Researcher: The target is a DUF7716 domain-containing protein from Pseudomonadota.

Target sequence: MITIKGLADLIVHNVTATESKWYFVDKKFNNSLKDDILNSNYYIADDDEEEFDLEDNIKYKTFLDSATFQSIIYNKLEHHPNATTDQLLDAIIYYLKEDDFLD

Starting binder: MLRRLIYTLRAIIWILERGHANKAEYELEQAIKRFARHAKSPEDKKVLRALEEILEQLRRDQSPAAVEVIIEQLRAVVKALRERLRQ

Predicted complex (target, then binder):
Amino acid sequence: MITIKGLADLIVHNVTATESKWYFVDKKFNNSLKDDILNSNYYIADDDEEEFDLEDNIKYKTFLDSATFQSIIYNKLEHHPNATTDQLLDAIIYYLKEDDFLD
Amino acid sequence: MLRRLIYTLRAIIWILERGHANKAEYELEQAIKRFARHAKSPEDKKVLRALEEILEQLRRDQSPAAVEVIIEQLRAVVKALRERLRQ
């Protein structure tokens, strides 16, 4: 299991990775709080069996899959190539709340 | 479970719209594998069969015209899943 601390490091991992993964967070994680998205730990399984174990583990819950996360990031960057981490954070929160991309 | 699938299918549509059919094929295969573990109801199994058929179509033909049809089929699945969530 890989642990990534904070949104900025998750973005770096996402844009360099090629495998389809689900990103997990602690059960107490709140999708509506900027500080949680920005500063929390993100957990990534090493293989399918560990991922299935994480799905059943009550200590964790799913955040976003890598493809969805990447589409949010890349959609924002298509419209604003110099978007900051805070602007990408806004796009992630918007997507989670409104079920739509923030350009 | 349905919300996670909806997010992934929308990402697949986004990928297809940008011409990355091979990546979309991989992501759809992974989405089907993940959903299959939890597809127990007749409704879930119907969704699974629809996605498997769409994957087969994408494997056979990635021309722009074929991709447009696949996008519309995926949109229909997303719509049906969203309606299930509201119930």

Modeller: All structures and effects on binding here are computed estimates, untested by experiment.

Researcher: The first trial changes the binder's R to N at position 10 and H to R at position 38. R10, in helix 1, hydrogen-bonds to target Y95 and D99 and pairs with D100; H38, in helix 2, hydrogen-bonds to target E55. Would these mutations make a poorer binder?

Modeller: No, a better one is predicted, and it becomes the incumbent. N10 only grazes target Y95 and D99, but R38 forms salt bridges with E55 and D56, lies against F52 and hydrogen-bonds to its backbone. Binder R37 also gains a salt bridge to target E49. A long, positive side chain probably suits this acidic patch, though neither mutation is tried alone.

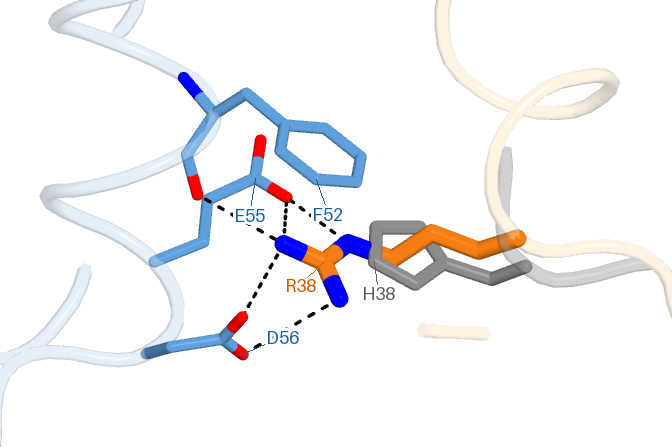
H to R at position 38 beside target F52, E55 and D56, with the old side chain gray, the new one orange and target residues blue. Throughout, dashed lines are the polar contacts of just the one model drawn; the discussion ignores those that don't recur across predictions.

Researcher: Next come Y to H at position 26 and R to G at position 34. Both original residues hydrogen-bond to target S20, and R34 also rests on W22 and pairs with E51. A colleague expects weaker binding. Is that so?

Modeller: Yes, far weaker in the prediction, with no reliable bound arrangement. Glycine offers no side chain and tends to loosen helices, while histidine is smaller than tyrosine, so helix 2 may lose its hold on the target's S20 loop.

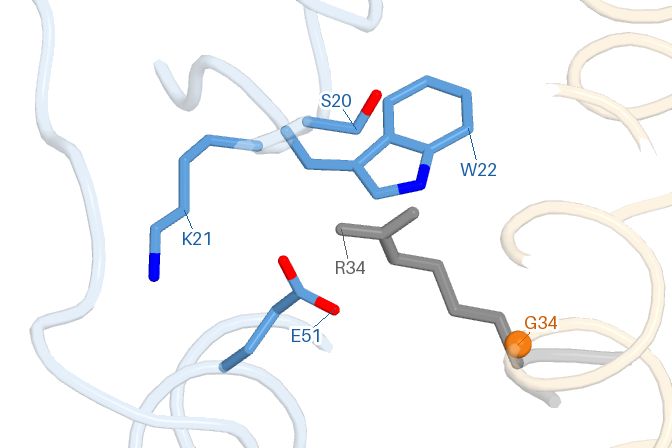
R to G at position 34, with target S20, K21, W22 and E51.

Researcher: Take A to M at position 11 and R to E at position 37. A11 sits against target A67 and T68; R37 contacts target E49 and F52. Would this bind better or worse than the incumbent?

Modeller: Much worse, by prediction, and its placement is uncertain. Methionine may crowd a spot that fits alanine, and glutamate would put negative charge near target E49.

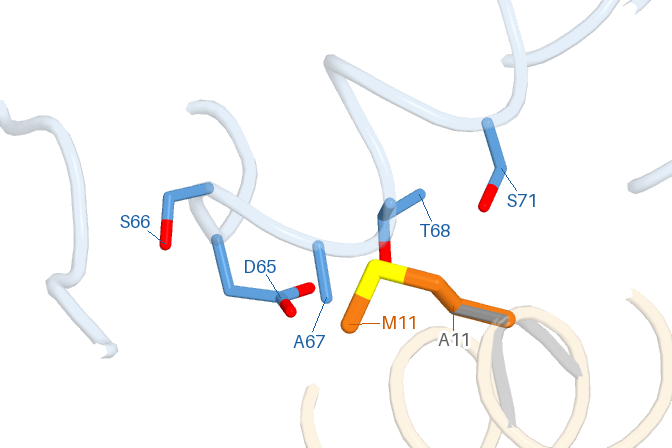
A to M at position 11, overlaid on the earlier pose, near target A67, T68 and S71.

Researcher: What about N to D at position 10 and K to D at position 33? N10 brushes target Y95 and D99, and K33 pairs with target D48. Harmful or helpful?

Modeller: Very harmful to predicted binding. D10 just grazes target Y95, and D33 makes no lasting contact. Both add negative charge facing an acidic surface, so repulsion plausibly compounds the lost salt bridge.

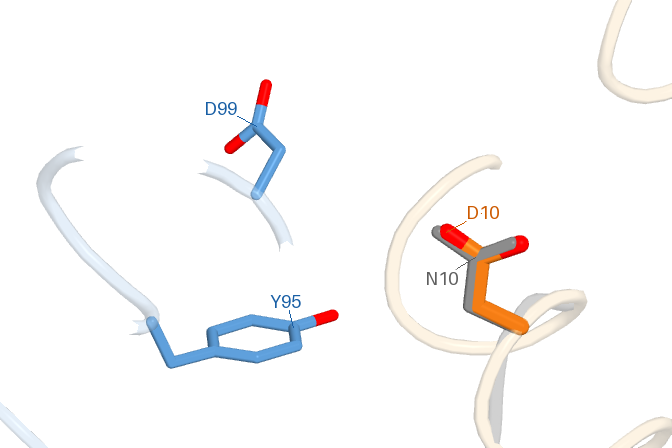
N to D at position 10, with target Y95 and D99.

Researcher: Suppose we have Y to I at position 7 and W to R at position 14. Y7 lies against target L64 and Y95; W14 nestles among target S71, Y74, N75, E78 and F101. Would binding suffer?

Modeller: Yes, severely in the model, which gives no dependable complex. Helix 1 loses broad aromatic surfaces that branched isoleucine and flexible, charged arginine probably cannot replace.

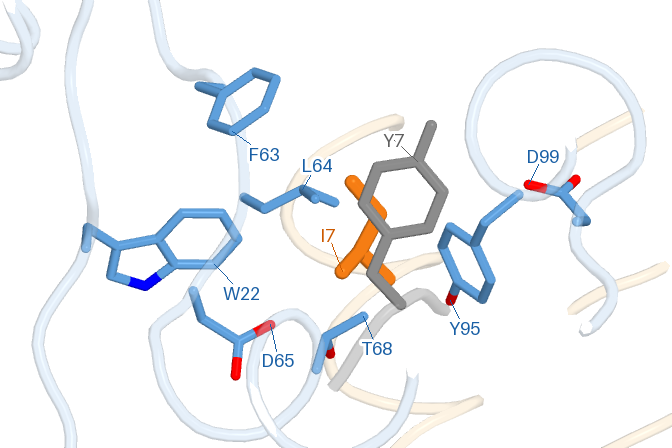
Y to I at position 7, with target L64, T68 and Y95.

Researcher: Now R to V at position 4 and E to A at position 27. R4 rests on target W22 and T62 and pairs with E55. E27 hydrogen-bonds to target S20 and touches A67, but sits near the like-charged D65. Is my colleague right to expect poorer binding?

Modeller: Yes, predicted binding is far poorer, without a trustworthy pose. Any relief from repulsion is apparently outweighed, perhaps because valine lacks arginine's reach and charge, and alanine's side chain cannot hydrogen-bond.

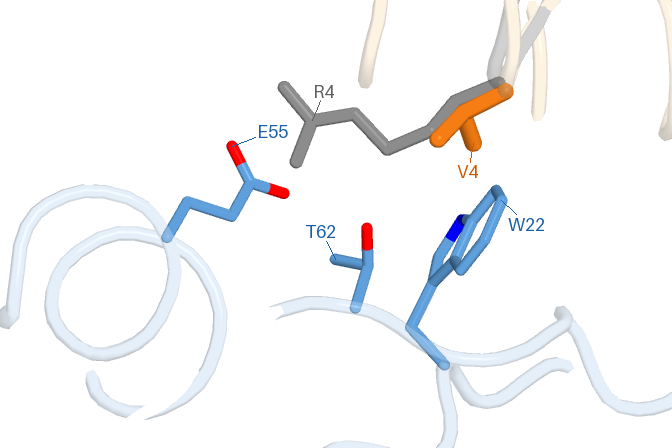
R to V at position 4, overlaid on the earlier pose, with target W22, E55 and T62.

Researcher: Consider R to H at position 34 and R to K at position 82. R34 links target S20, W22 and E51; R82, in helix 4, only skims target D99. Better or worse?

Modeller: The prediction is much worse. H34 contacts target F52 and E55 instead, binder R38 loses its hydrogen bond to F52, and K82 has no stable contact. Histidine is probably too short to span arginine's partners.

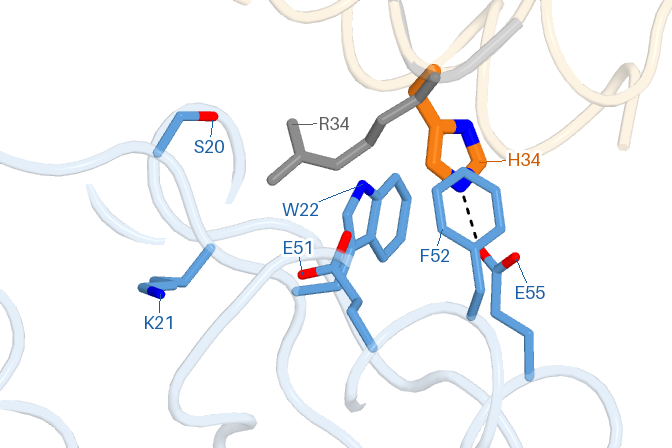
R to H at position 34, with target S20, W22, E51, F52 and E55.

Researcher: The next trial has I to A at position 32, in helix 2, and E to R at position 83, in helix 4. Neither original residue keeps steady contact with the target. Does this harm or help?

Modeller: It helps predicted binding, and this variant becomes the incumbent. The new residues also stay off the target, yet binder I6 now meets target D99, Y7 gains backbone hydrogen bonds with Y95 and L96, and R82 pairs with D99. Binder A11 loses its packing on target A67, and W14 on E78. Direct contacts of the mutated residues cannot explain the gain; altered helix packing or a more positive binder might.

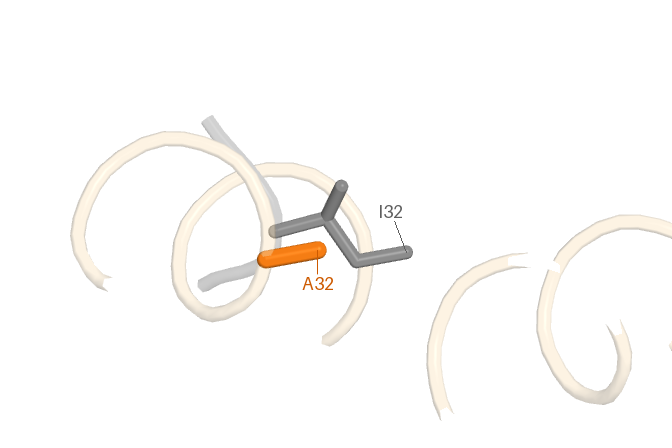
I to A at position 32, with no target residue near enough to draw.

Researcher: Suppose we add R to K at position 3 and R to Q at position 37. R3 grazes target K97 and D99; R37 pairs with target E49 and leans on F52. A poorer binder?

Modeller: Yes, a far poorer one is expected, with no convincing placement. Lysine keeps the charge and glutamine does not, so the missing salt bridge is a plausible cause, though position 3 may contribute.

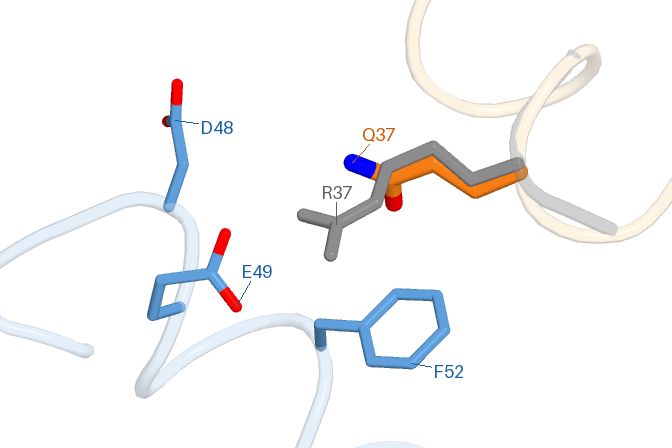
Position 37 changed from R to Q, overlaid on the earlier pose, with target D48, E49 and F52.

Researcher: Then R to I at position 3 and R to Q at position 82. R3 skims target K97 and D99, while R82 binds D99 through both charge and backbone. My colleague thinks binding drops. Does it?

Modeller: Yes, sharply in the prediction. Neither replacement holds a target contact, and binder Y7 loses its backbone hydrogen bonds with target Y95 and L96. Positive charge near target D99 may help seat helix 1.

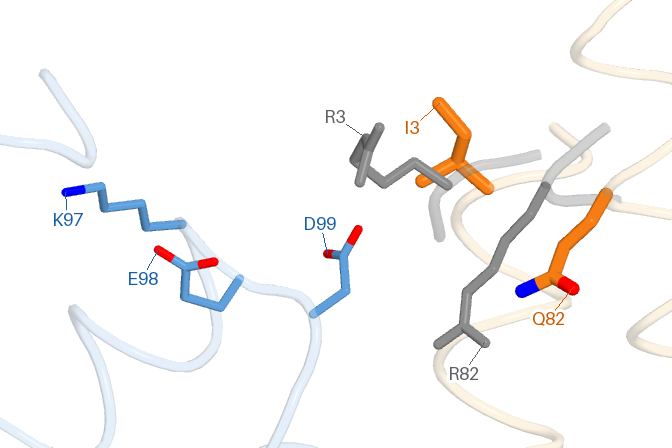
R to Q at position 82 and R to I at position 3, with target K97, E98 and D99.

Researcher: How about I to M at position 15 and R to Y at position 38? I15 brushes target A67 and S71; R38 engages target F52, E55 and D56. Better or worse than the incumbent?

Modeller: Far worse, as modelled. M15 settles against target A67 and Y38 still covers F52 and E55, but the salt bridges and backbone hydrogen bond disappear. Packing alone seems insufficient at this acidic patch.

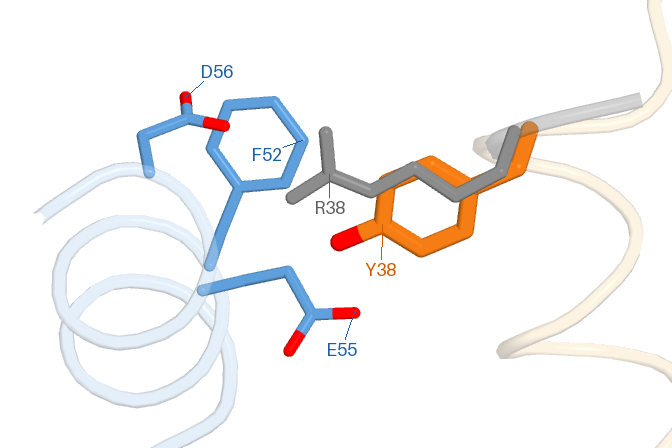
R to Y at position 38, with target F52, E55 and D56.

Researcher: Take A to N at position 11 and I to N at position 15. A11 touches target T68, and I15 lies just within reach of target A67 and S71. Harmful or helpful?

Modeller: Strongly harmful by prediction, leaving the pose unresolved. Asparagine is polar and a weak helix former. Like methionine earlier, it may also be too large for position 11.

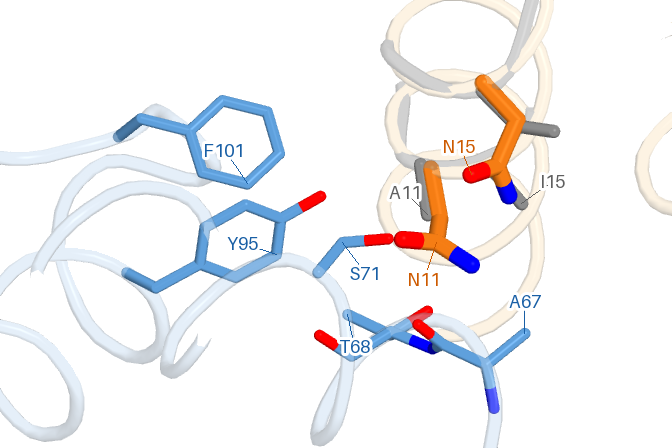
A to N at position 11 and I to N at position 15, overlaid on the earlier pose, near target A67, T68 and S71.

Researcher: Suppose the mutations are W to H at position 14 and E to Y at position 27. W14 contacts target S71, Y74, N75 and F101; E27 contacts target S20 and A67. Would binding weaken?

Modeller: Yes, predicted binding weakens greatly, and no credible complex emerges. Histidine probably covers too little of tryptophan's site, and tyrosine's bulk may add trouble.

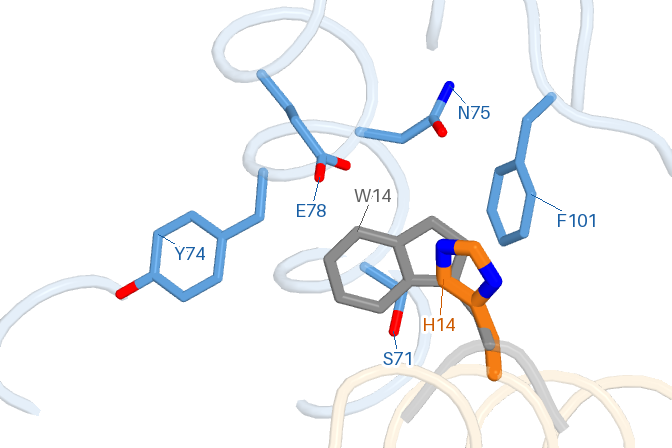
W to H at position 14, with target S71, Y74, N75 and F101.

Researcher: Now Y to H at position 7 and R to L at position 18. Y7 lies against target L64, Y95, L96 and D99; R18 pairs with target E78. Is my colleague's guess of poorer binding borne out?

Modeller: Yes, the computed loss is large. H7 keeps contact with target T68 and Y95 but no longer packs on L64, L96 or D99, and L18 has no steady partner. A smaller ring and a lost salt bridge could both matter.

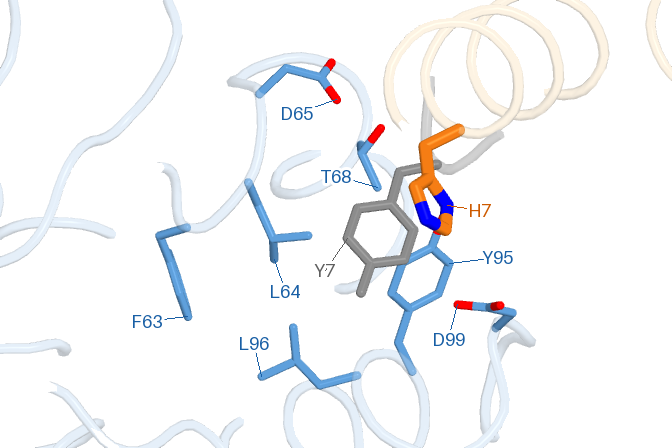
Y to H at position 7, with target L64, T68, Y95, L96 and D99.

Researcher: Consider I to M at position 6 and E to Y at position 27. I6 rests on target D99; E27 hydrogen-bonds to target S20 and touches A67. Better or worse?

Modeller: Much worse in the prediction. M6 hardly reaches target D99, Y27 lies against S20 and A67 without the hydrogen bond, and binder Y7 loses its hold on target L96. The binder may sit less snugly on both sides.

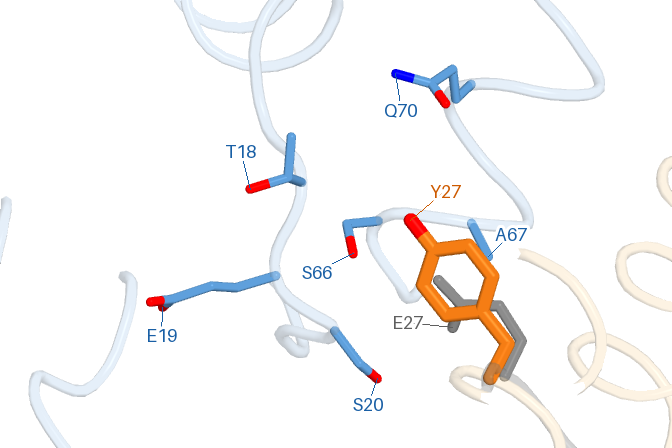
E to Y at position 27, with target E19, S20 and A67.

Researcher: What of R to I at position 4 and W to H at position 14? R4 contacts target W22, T62 and E55; W14 sits against target Y74 and F101 and hydrogen-bonds to N75. Harmful or helpful?

Modeller: Predicted to be very harmful, with no reliable pose. Isoleucine, like valine, cannot pair with target E55, and histidine again shrinks the aromatic surface, so helix 1 probably loses anchors at both ends.

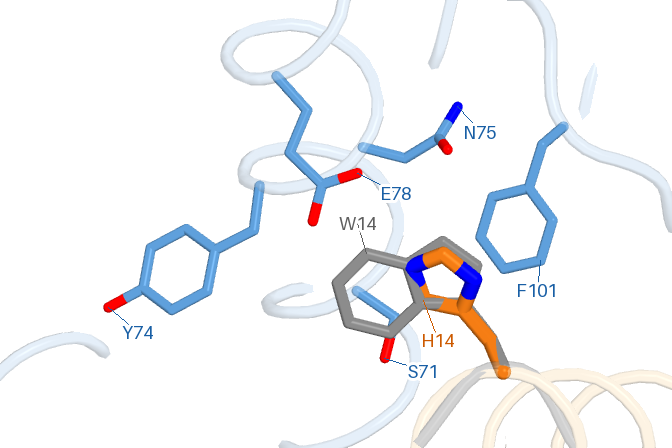
W to H at position 14, overlaid on the earlier pose, with target S71, Y74, N75 and F101.

Researcher: Which design comes out best?

Modeller: The incumbent from the eighth trial, carrying N10, A32, R38 and R83. Its modelled interface is confident, and its predicted binding is far better than the starting design's.

Final binder: MLRRLIYTLNAIIWILERGHANKAEYELEQAAKRFARRAKSPEDKKVLRALEEILEQLRRDQSPAAVEVIIEQLRAVVKALRRRLRQ

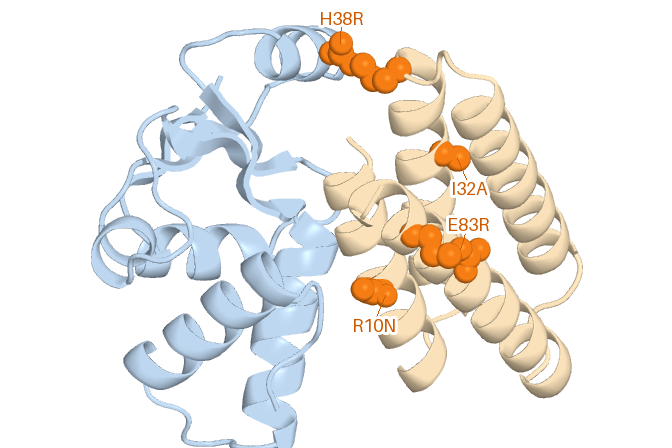
The whole final complex, with the target pale blue, the binder pale orange and side chains differing from the start as orange spheres.

Researcher: What does this target want from a binder?

Modeller: Mutations come in pairs, so individual roles are inferred. On binder helix 1, the predictions favor large aromatics: Y7 against target L64, Y95 and L96, and W14 against Y74, N75 and F101, with a small alanine between them at position 11. On helix 2, they favor Y26 and E27 hydrogen-bonding to the target's S20 loop.

Around these, they favor arginines reaching target acids: R4 to E55, R18 to E78, R34 to E51, R37 to E49, R38 to E55 and D56, and R82 to D99. Position 10 tolerates neutral asparagine, and positions away from the interface can matter too. The predictions disfavor shrinking the aromatics, enlarging position 11, replacing those arginines with shorter or uncharged residues, and adding negative charge opposite the target's acidic patches.